Editing a nanobody against a Haemophilus dithiol-disulfide isomerase

The starting design was a nanobody (VHH) that could not be placed reliably on its target, a dithiol-disulfide isomerase from Haemophilus. All structures and outcomes here came from computation, with nothing measured in a lab.

Target, possibly one domain of the protein: MSKTEILFSNNWNVRVSDPGEEGNVNHFFETVYLTLEAKIENGKAAYEFVRKVEDDVKVQRQFTDLDELFEFLGQYLSPVALGNVGVKIGQLNLT

Starting nanobody: QVQLQESGGGLVQAGGSLRLSCAASGNPYSLRFMGWYRQAPGKEREFVAAIVYDGGTGYADSVKGRFTISRDNAKNTVYLQMNSLKPEDTAVYYCASLGFAYWGQGTQVTVSS

Predicted complex (target, then binder):
């Protein structure tokens, strides 16, 4: 009896400049992904934050304490995004 | 346990102002991340404003420039100053700890034209 809920998921492209052959500069885009999930089992949640660039995981953290989670999230999410995460956490029906 | 009590709601004409208060009692550690939300009849509860422990604030687009969230740590109280009120702001307003471990009972704000 477990389920996963997406609390926050966003991605965006970042323009990357790379030296090309013969002095040319190549430009391409990489996608940055930010996700926060709650894994719920028996009315209790564990939270997982992941930041990736393409398939390369740059940050991966787990939490069970909401004060620790929100303090950490403050490094990455705006107060608006934190407020919206709070709405979703409040909807999880935990015991 | 934390208990939250909203006050300051009421009836006001469009263009007017109200100031909501959210008094908190109990464990102050859970009050570091606070927010205001609102729910109009027949609609889902929506985010209005948040304040985080270092004083940073954020607002929904619909209220930016008109509403200001603030906190008085000595009084364990969070405020929402609402200026230039519109009929669309009519709702029950709730304060909550982020993560929604604790909710207030709500205070009605009604804006008439």
């Amino acid at each position: 009896m477990s389920k996963t809920e997406i609390l926050f998921s966003n991605n965006w492209n970042v323009r990357v400049s790379d030296p090309g052959e013969e002095g040319n500069v190549n430009h391409f885009f990489e996608t940055v992904y930010l996700t926060l999930e709650a894994k719920i089992e028996n009315g209790k949640a564990a939270y997982e934050f992941v930041r990736k660039v393409e398939d390369d995981v740059k940050v991966q953290r787990q939490f069970t304490d909401l004060d620790e989670l929100f303090e950490f999230l403050g490094q990455y999410l705006s107060p608006v995004a934190l407020g919206n995460v709070g709405v979703k956490i409040g909807q999880l029906n935990l015991t | 346990q934390v208990q939250l009590q909203e006050s300051g709601g009421g009836l006001v004409q469009a263009g007017g102002s109200l100031r909501l208060s959210c008094a908190a009692s109990g464990n102050p550690y859970s009050l570091r991340f606070m927010g205001w939300y609102r729910q109009a009849p027949g609609k889902e509860r929506e985010f209005v404003a948040a304040i985080v422990y270092d004083g940073g604030t954020g607002y929904a687009d619909s209220v930016k420039g008109r509403f200001t969230i603030s906190r008085d740590n000595a009084k364990n109280t969070v405020y929402l100053q609402m200026n230039s009120l519109k009929p669309e702001d009519t709702a029950v307003y709730y304060c909550a700890s982020l993560g929604f471990a604790y909710w207030g009972q709500g205070t009605q704000v009604t804006v008439s034209s």

Numbering runs sequentially along each chain, without an antibody scheme. Every edit was on the binder, and each mutant was compared with the baseline, meaning the best design so far.

1. The first mutant changed Y to E at position 29 and S to A at position 30, both in CDR1 and neither with a defined contact. The pair seemed about inconsequential for predicted binding and was dropped. E29 sat near the target's like-charged D67, while A30 found no consistent partner.

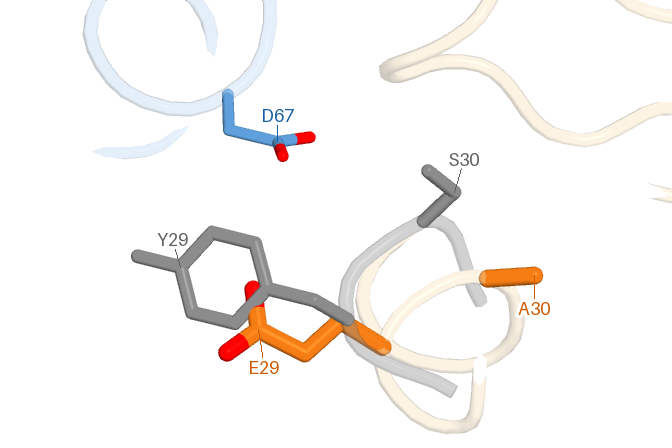
Binder edits Y29E and S30A near target D67, with old side chains gray, new ones orange and target residues blue. In every panel, a dashed line is a polar contact in that particular model; the text goes by what most predictions agree on, which may be fewer bonds.

2. This mutant changed F to D at position 33 (CDR1) and G to Y at position 99 (CDR3), still with no known contacts. Against the baseline, it was predicted to bind more weakly. Its placement remained uncertain, so contacts offered no explanation.

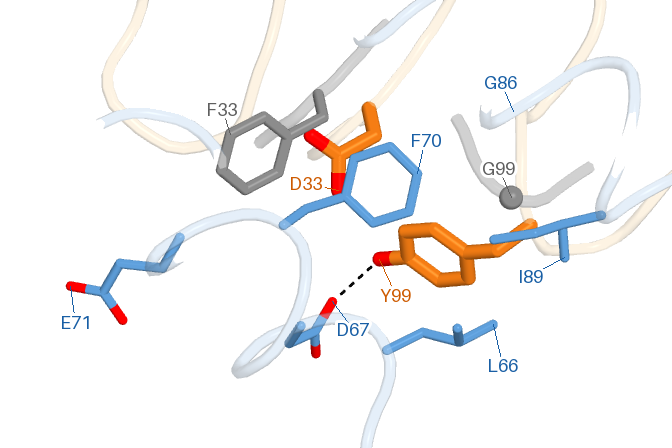
Binder edits F33D and G99Y with target L66, D67, F70 and E71.

3. Next came G to R at position 56, a CDR2 site with no established partner. The R56 form gripped more tightly in the model and became the baseline. Arginine hydrogen-bonded to the backbone of target G74, suggesting that its reach helped settle the binder.

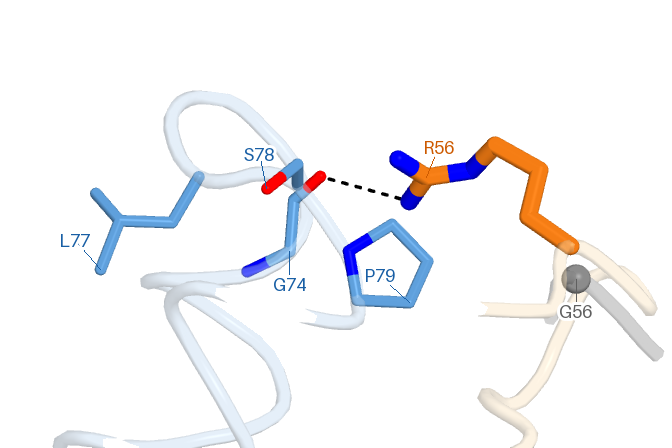
Binder edit G56R with target G74, L77, S78 and P79.

4. The edits were Y to F at position 29 and F to G at position 100 (CDR3). Y29 had grazed target D67 and E71, while F100 had rested against G86, V87 and G90. Together they appeared favorable to predicted binding, and both were kept. F29 pressed against D67 and E71, G100 had no lasting contact, and binder F33 gained packing on target G74. Shedding a bulky ring may have let the binder reseat, but neither edit was tested alone.

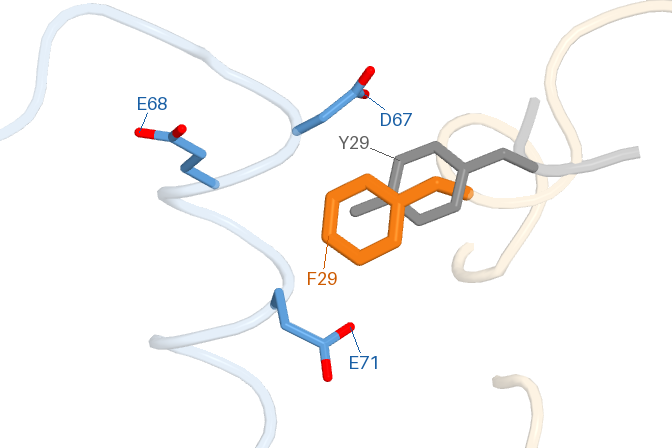
Binder edit Y29F with target D67, E68 and E71.

5. This mutant changed R to I at position 32 (CDR1) and G to L at position 99. R32 had formed a salt bridge with target E71, and G99 had brushed L66, F70 and I89. Versus the baseline, predicted binding was far weaker. No reliable pose remained, perhaps from the lost charge pair, crowding at 99, or both.

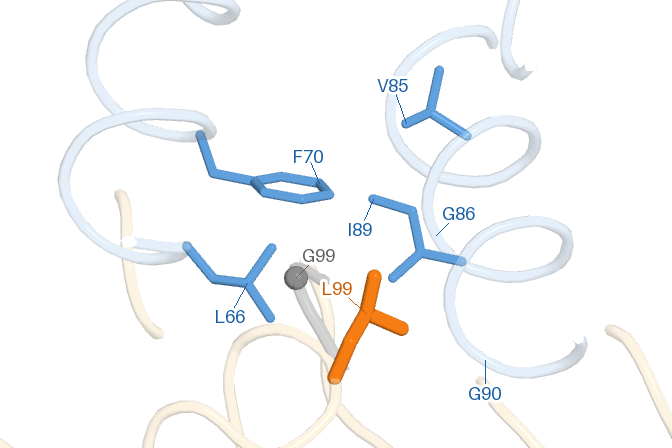
Binder edit G99L with target L66, F70, G86 and I89.

6. Here the edits were T to V at position 57 (CDR2) and L to I at position 98 (CDR3). T57 had skimmed target P79, and L98 had nestled against F70 and L82. This form had a looser modelled grip. Both replacements kept the same partners, leaving the decline unexplained.

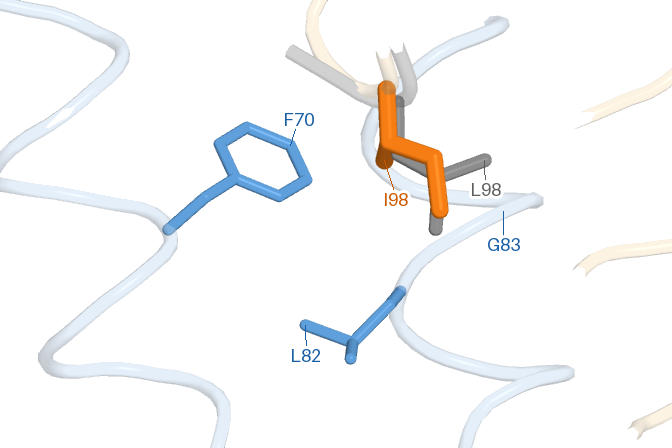
Binder edit L98I with target F70, L82 and G83.

7. The edit was R to S at position 56, where arginine by then lay only lightly against target G74, L77, S78 and P79. Serine seemed unfavorable to predicted binding. It reached only P79, so even light contact from a long side chain apparently counted.

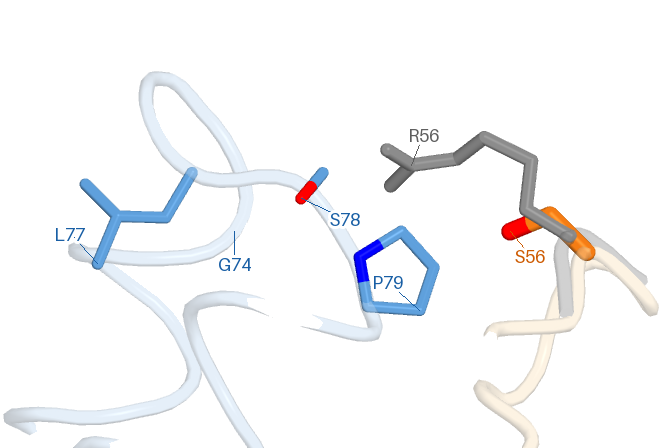
Binder edit R56S with target G74, L77, S78 and P79.

8. This mutant changed R to P at position 32, the partner of target E71, and Y to H at position 59 (CDR2), which had grazed V80. Compared with the baseline, it was expected to bind more weakly. H59 still grazed V80, but P32 held nothing. Binder F29 also lost its packing and S30 its hydrogen bond to target D67, so proline may have disturbed CDR1 as well as removing the charge.

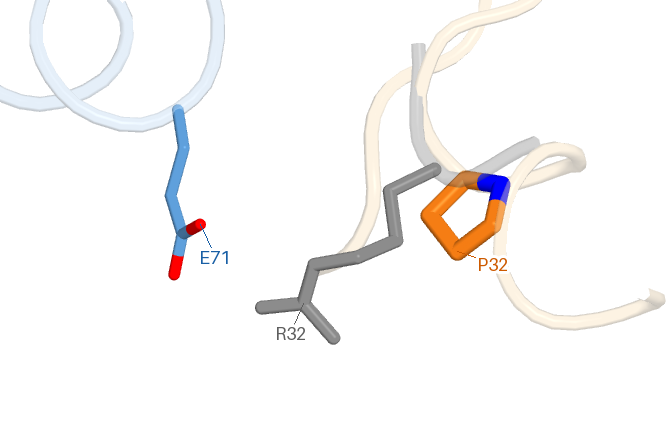
Binder edit R32P with target E71.

9. The edits were S to Y at position 30, which had hydrogen-bonded to target D67, and V to Y at position 52 (CDR2), which had leaned on P79. The double-tyrosine form gripped far less tightly in the model. It had no dependable placement, possibly because one or both rings were too large.

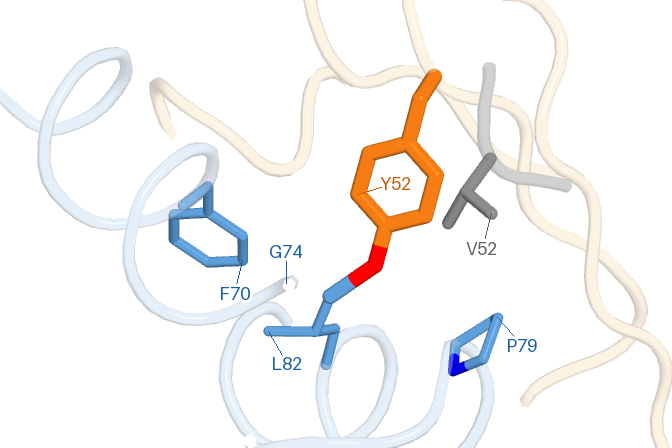
Binder edit V52Y with target F70, G74, P79 and L82.

10. This mutant combined G to L at position 58 (CDR2) with L to I at position 98. G58 had brushed target P79 and V80, and L98 had met F70 and L82. The pair appeared strongly unfavorable to predicted binding, and the pose became uncertain. Since I98 had been compatible with a pose in mutant 6, bulk at 58 was the likelier cause.

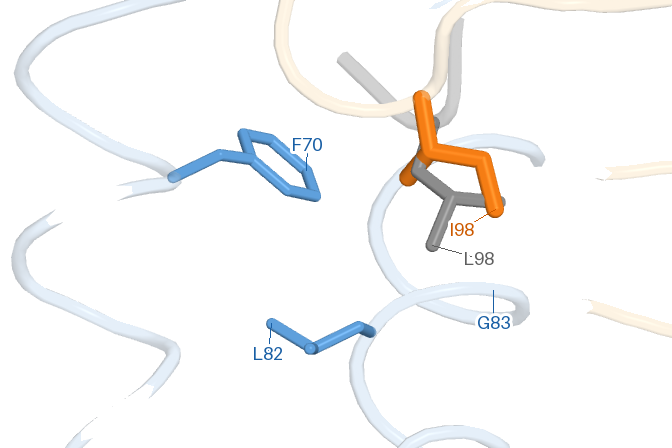
Binder edit L98I, overlaid on the earlier pose, with target F70, L82 and G83.

11. Next, F to G at position 33 accompanied G to L at position 58. F33 had covered target F70, E71, G74 and L82, while G58 had skirted P79 and V80. Against the baseline, computed binding was far weaker, with no settled pose. Losing the ring plausibly emptied a central contact, though L58 could have been enough by itself.

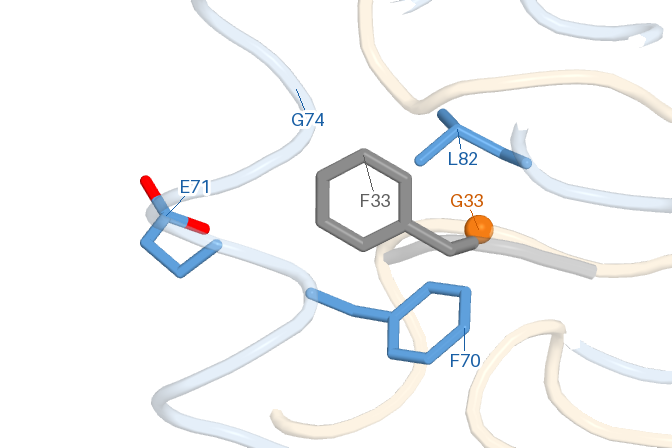
Binder edit F33G, overlaid on the earlier pose, with target F70, E71, G74 and L82.

12. The edits were F to Y at position 33, over that same patch, and S to H at position 97 (CDR3), where serine had no regular partner. This form had a tighter predicted grip and became the baseline. Y33 kept its partners, while H97 lay against target L66 and F70 and hydrogen-bonded to D67. Binder R32 added packing on E71, although F29 and S30 lost their hold on D67. Histidine's mix of flat ring and polar nitrogens probably suited this spot, but its share of the gain was not isolated.

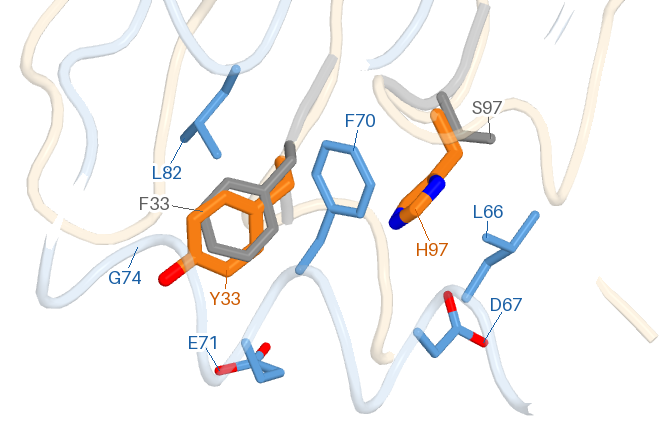
Binder edits F33Y and S97H with target L66, D67, F70, E71, G74 and L82.

13. The edit was L to H at position 98, where leucine had rested on target F70. It seemed strongly unfavorable to modelled binding. H98 contacted L66, D67 and F70, hydrogen-bonding to D67, and binder F29 and S30 regained D67. However, binder R32 lost its packing on E71, H97 left L66, and framework E44 lost its hydrogen bond to target Q91. The ring may have shifted the binder, costing more than it added.

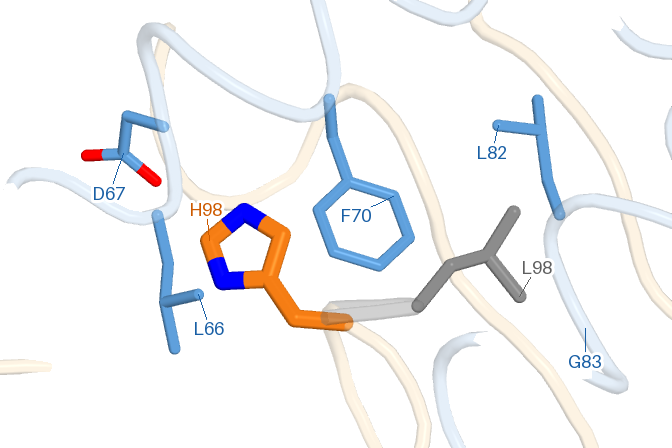
Binder edit L98H with target L66, D67, F70, L82 and G83.

14. This mutant changed R to Q at position 32 and L to F at position 98, previously the partners of target E71 and F70 respectively. Versus the baseline, predicted binding was much weaker. Q32 merely brushed D67, and F98 lay against L66 and D67. Binder Y33 traded E71 and G74 for G83, H97 left L66, and R56 regained its bond to G74. Either the missing charge or the larger ring could have driven this rearrangement.

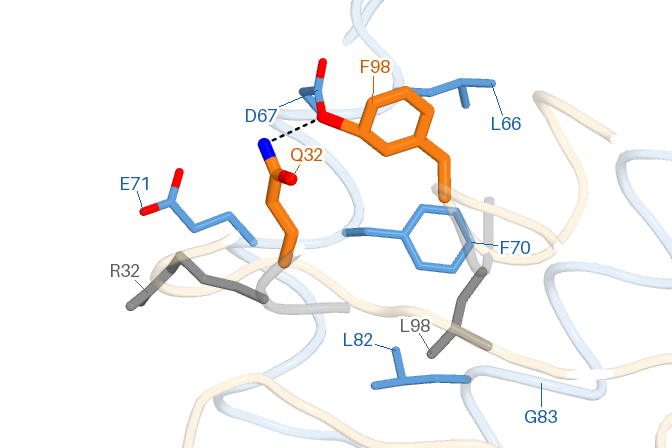
Binder edits R32Q and L98F with target L66, D67, F70 and E71.

15. The sole edit was R to Y at position 32, where arginine had both lain against and charge-paired with target E71. The Y32 form gripped far less tightly in the model and could not be placed reliably. Every mutant lacking R32 had declined, which pointed to the salt bridge as an anchor.

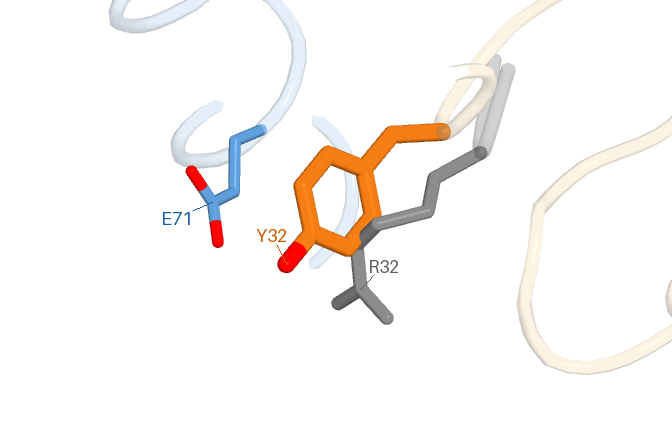
Binder edit R32Y with target E71.

16. The edit was G to D at position 99, which had lightly met target L66, F70, G86 and I89. It appeared strongly unfavorable to predicted binding. D99 pressed against L66 and F70 near the like-charged D67, and binder H97 lost its hold on those residues. Repulsion probably contributed, though the declines in mutants carrying Y99 or L99 were also consistent with a lack of room.

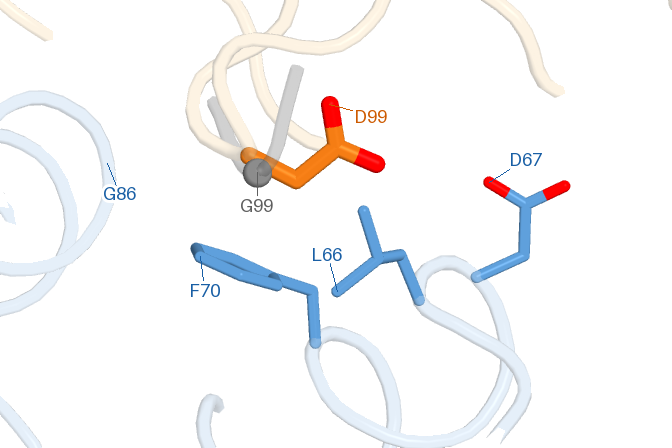
Binder edit G99D with target L66, D67, F70 and G86.

17. This mutant changed V to F at position 52, where valine had sat against target P79. Against the baseline, it was predicted to bind more weakly. F52 spread over S78, P79 and L82, while binder Y33 lost L82. The ring seemed to compete with its neighbor for space.

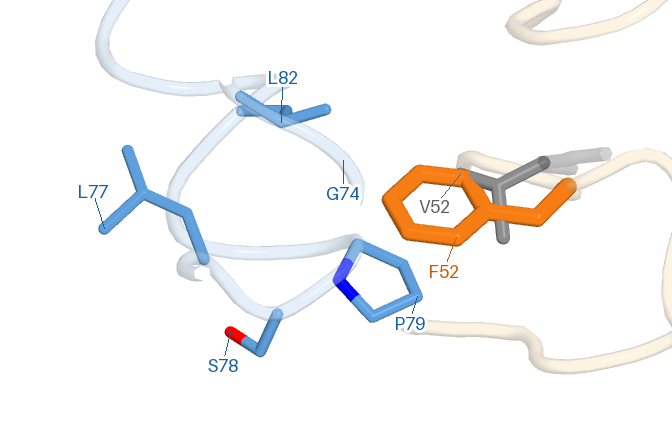
Binder edit V52F with target G74, S78, P79 and L82.

Mutant 12 was the best overall, with a confidently modelled interface and far better predicted binding than the start. It carried Y29F, F33Y, G56R, S97H and F100G.

Final nanobody: QVQLQESGGGLVQAGGSLRLSCAASGNPFSLRYMGWYRQAPGKEREFVAAIVYDGRTGYADSVKGRFTISRDNAKNTVYLQMNSLKPEDTAVYYCAHLGGAYWGQGTQVTVSS

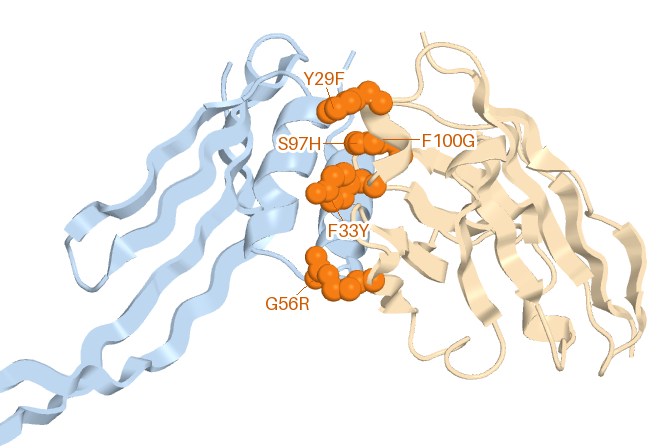
The final complex, with the target pale blue, the binder pale orange and side chains changed from the start as orange spheres.

On this largely helical site, the predictions favored a positive arginine at binder position 32 facing target E71, and an aromatic ring at 33 over F70, E71, G74 and L82. In CDR3 they favored H97 against L66, D67 and F70, leucine at 98 on F70, and glycine at 99. In CDR2 they favored compact valine at 52 on P79, a long arginine at 56, and probably glycine at 58. Unedited binder residues completed the interface: Y37 met target G83 and V87, E44 met Q91, F47 met V80 and G83, A50 met P79, and A101 met L66. The predictions argued against removing the charge at 32, placing an acid at 99 beside D67, or adding rings at 52 or 98, where new contacts came at a neighbor's expense.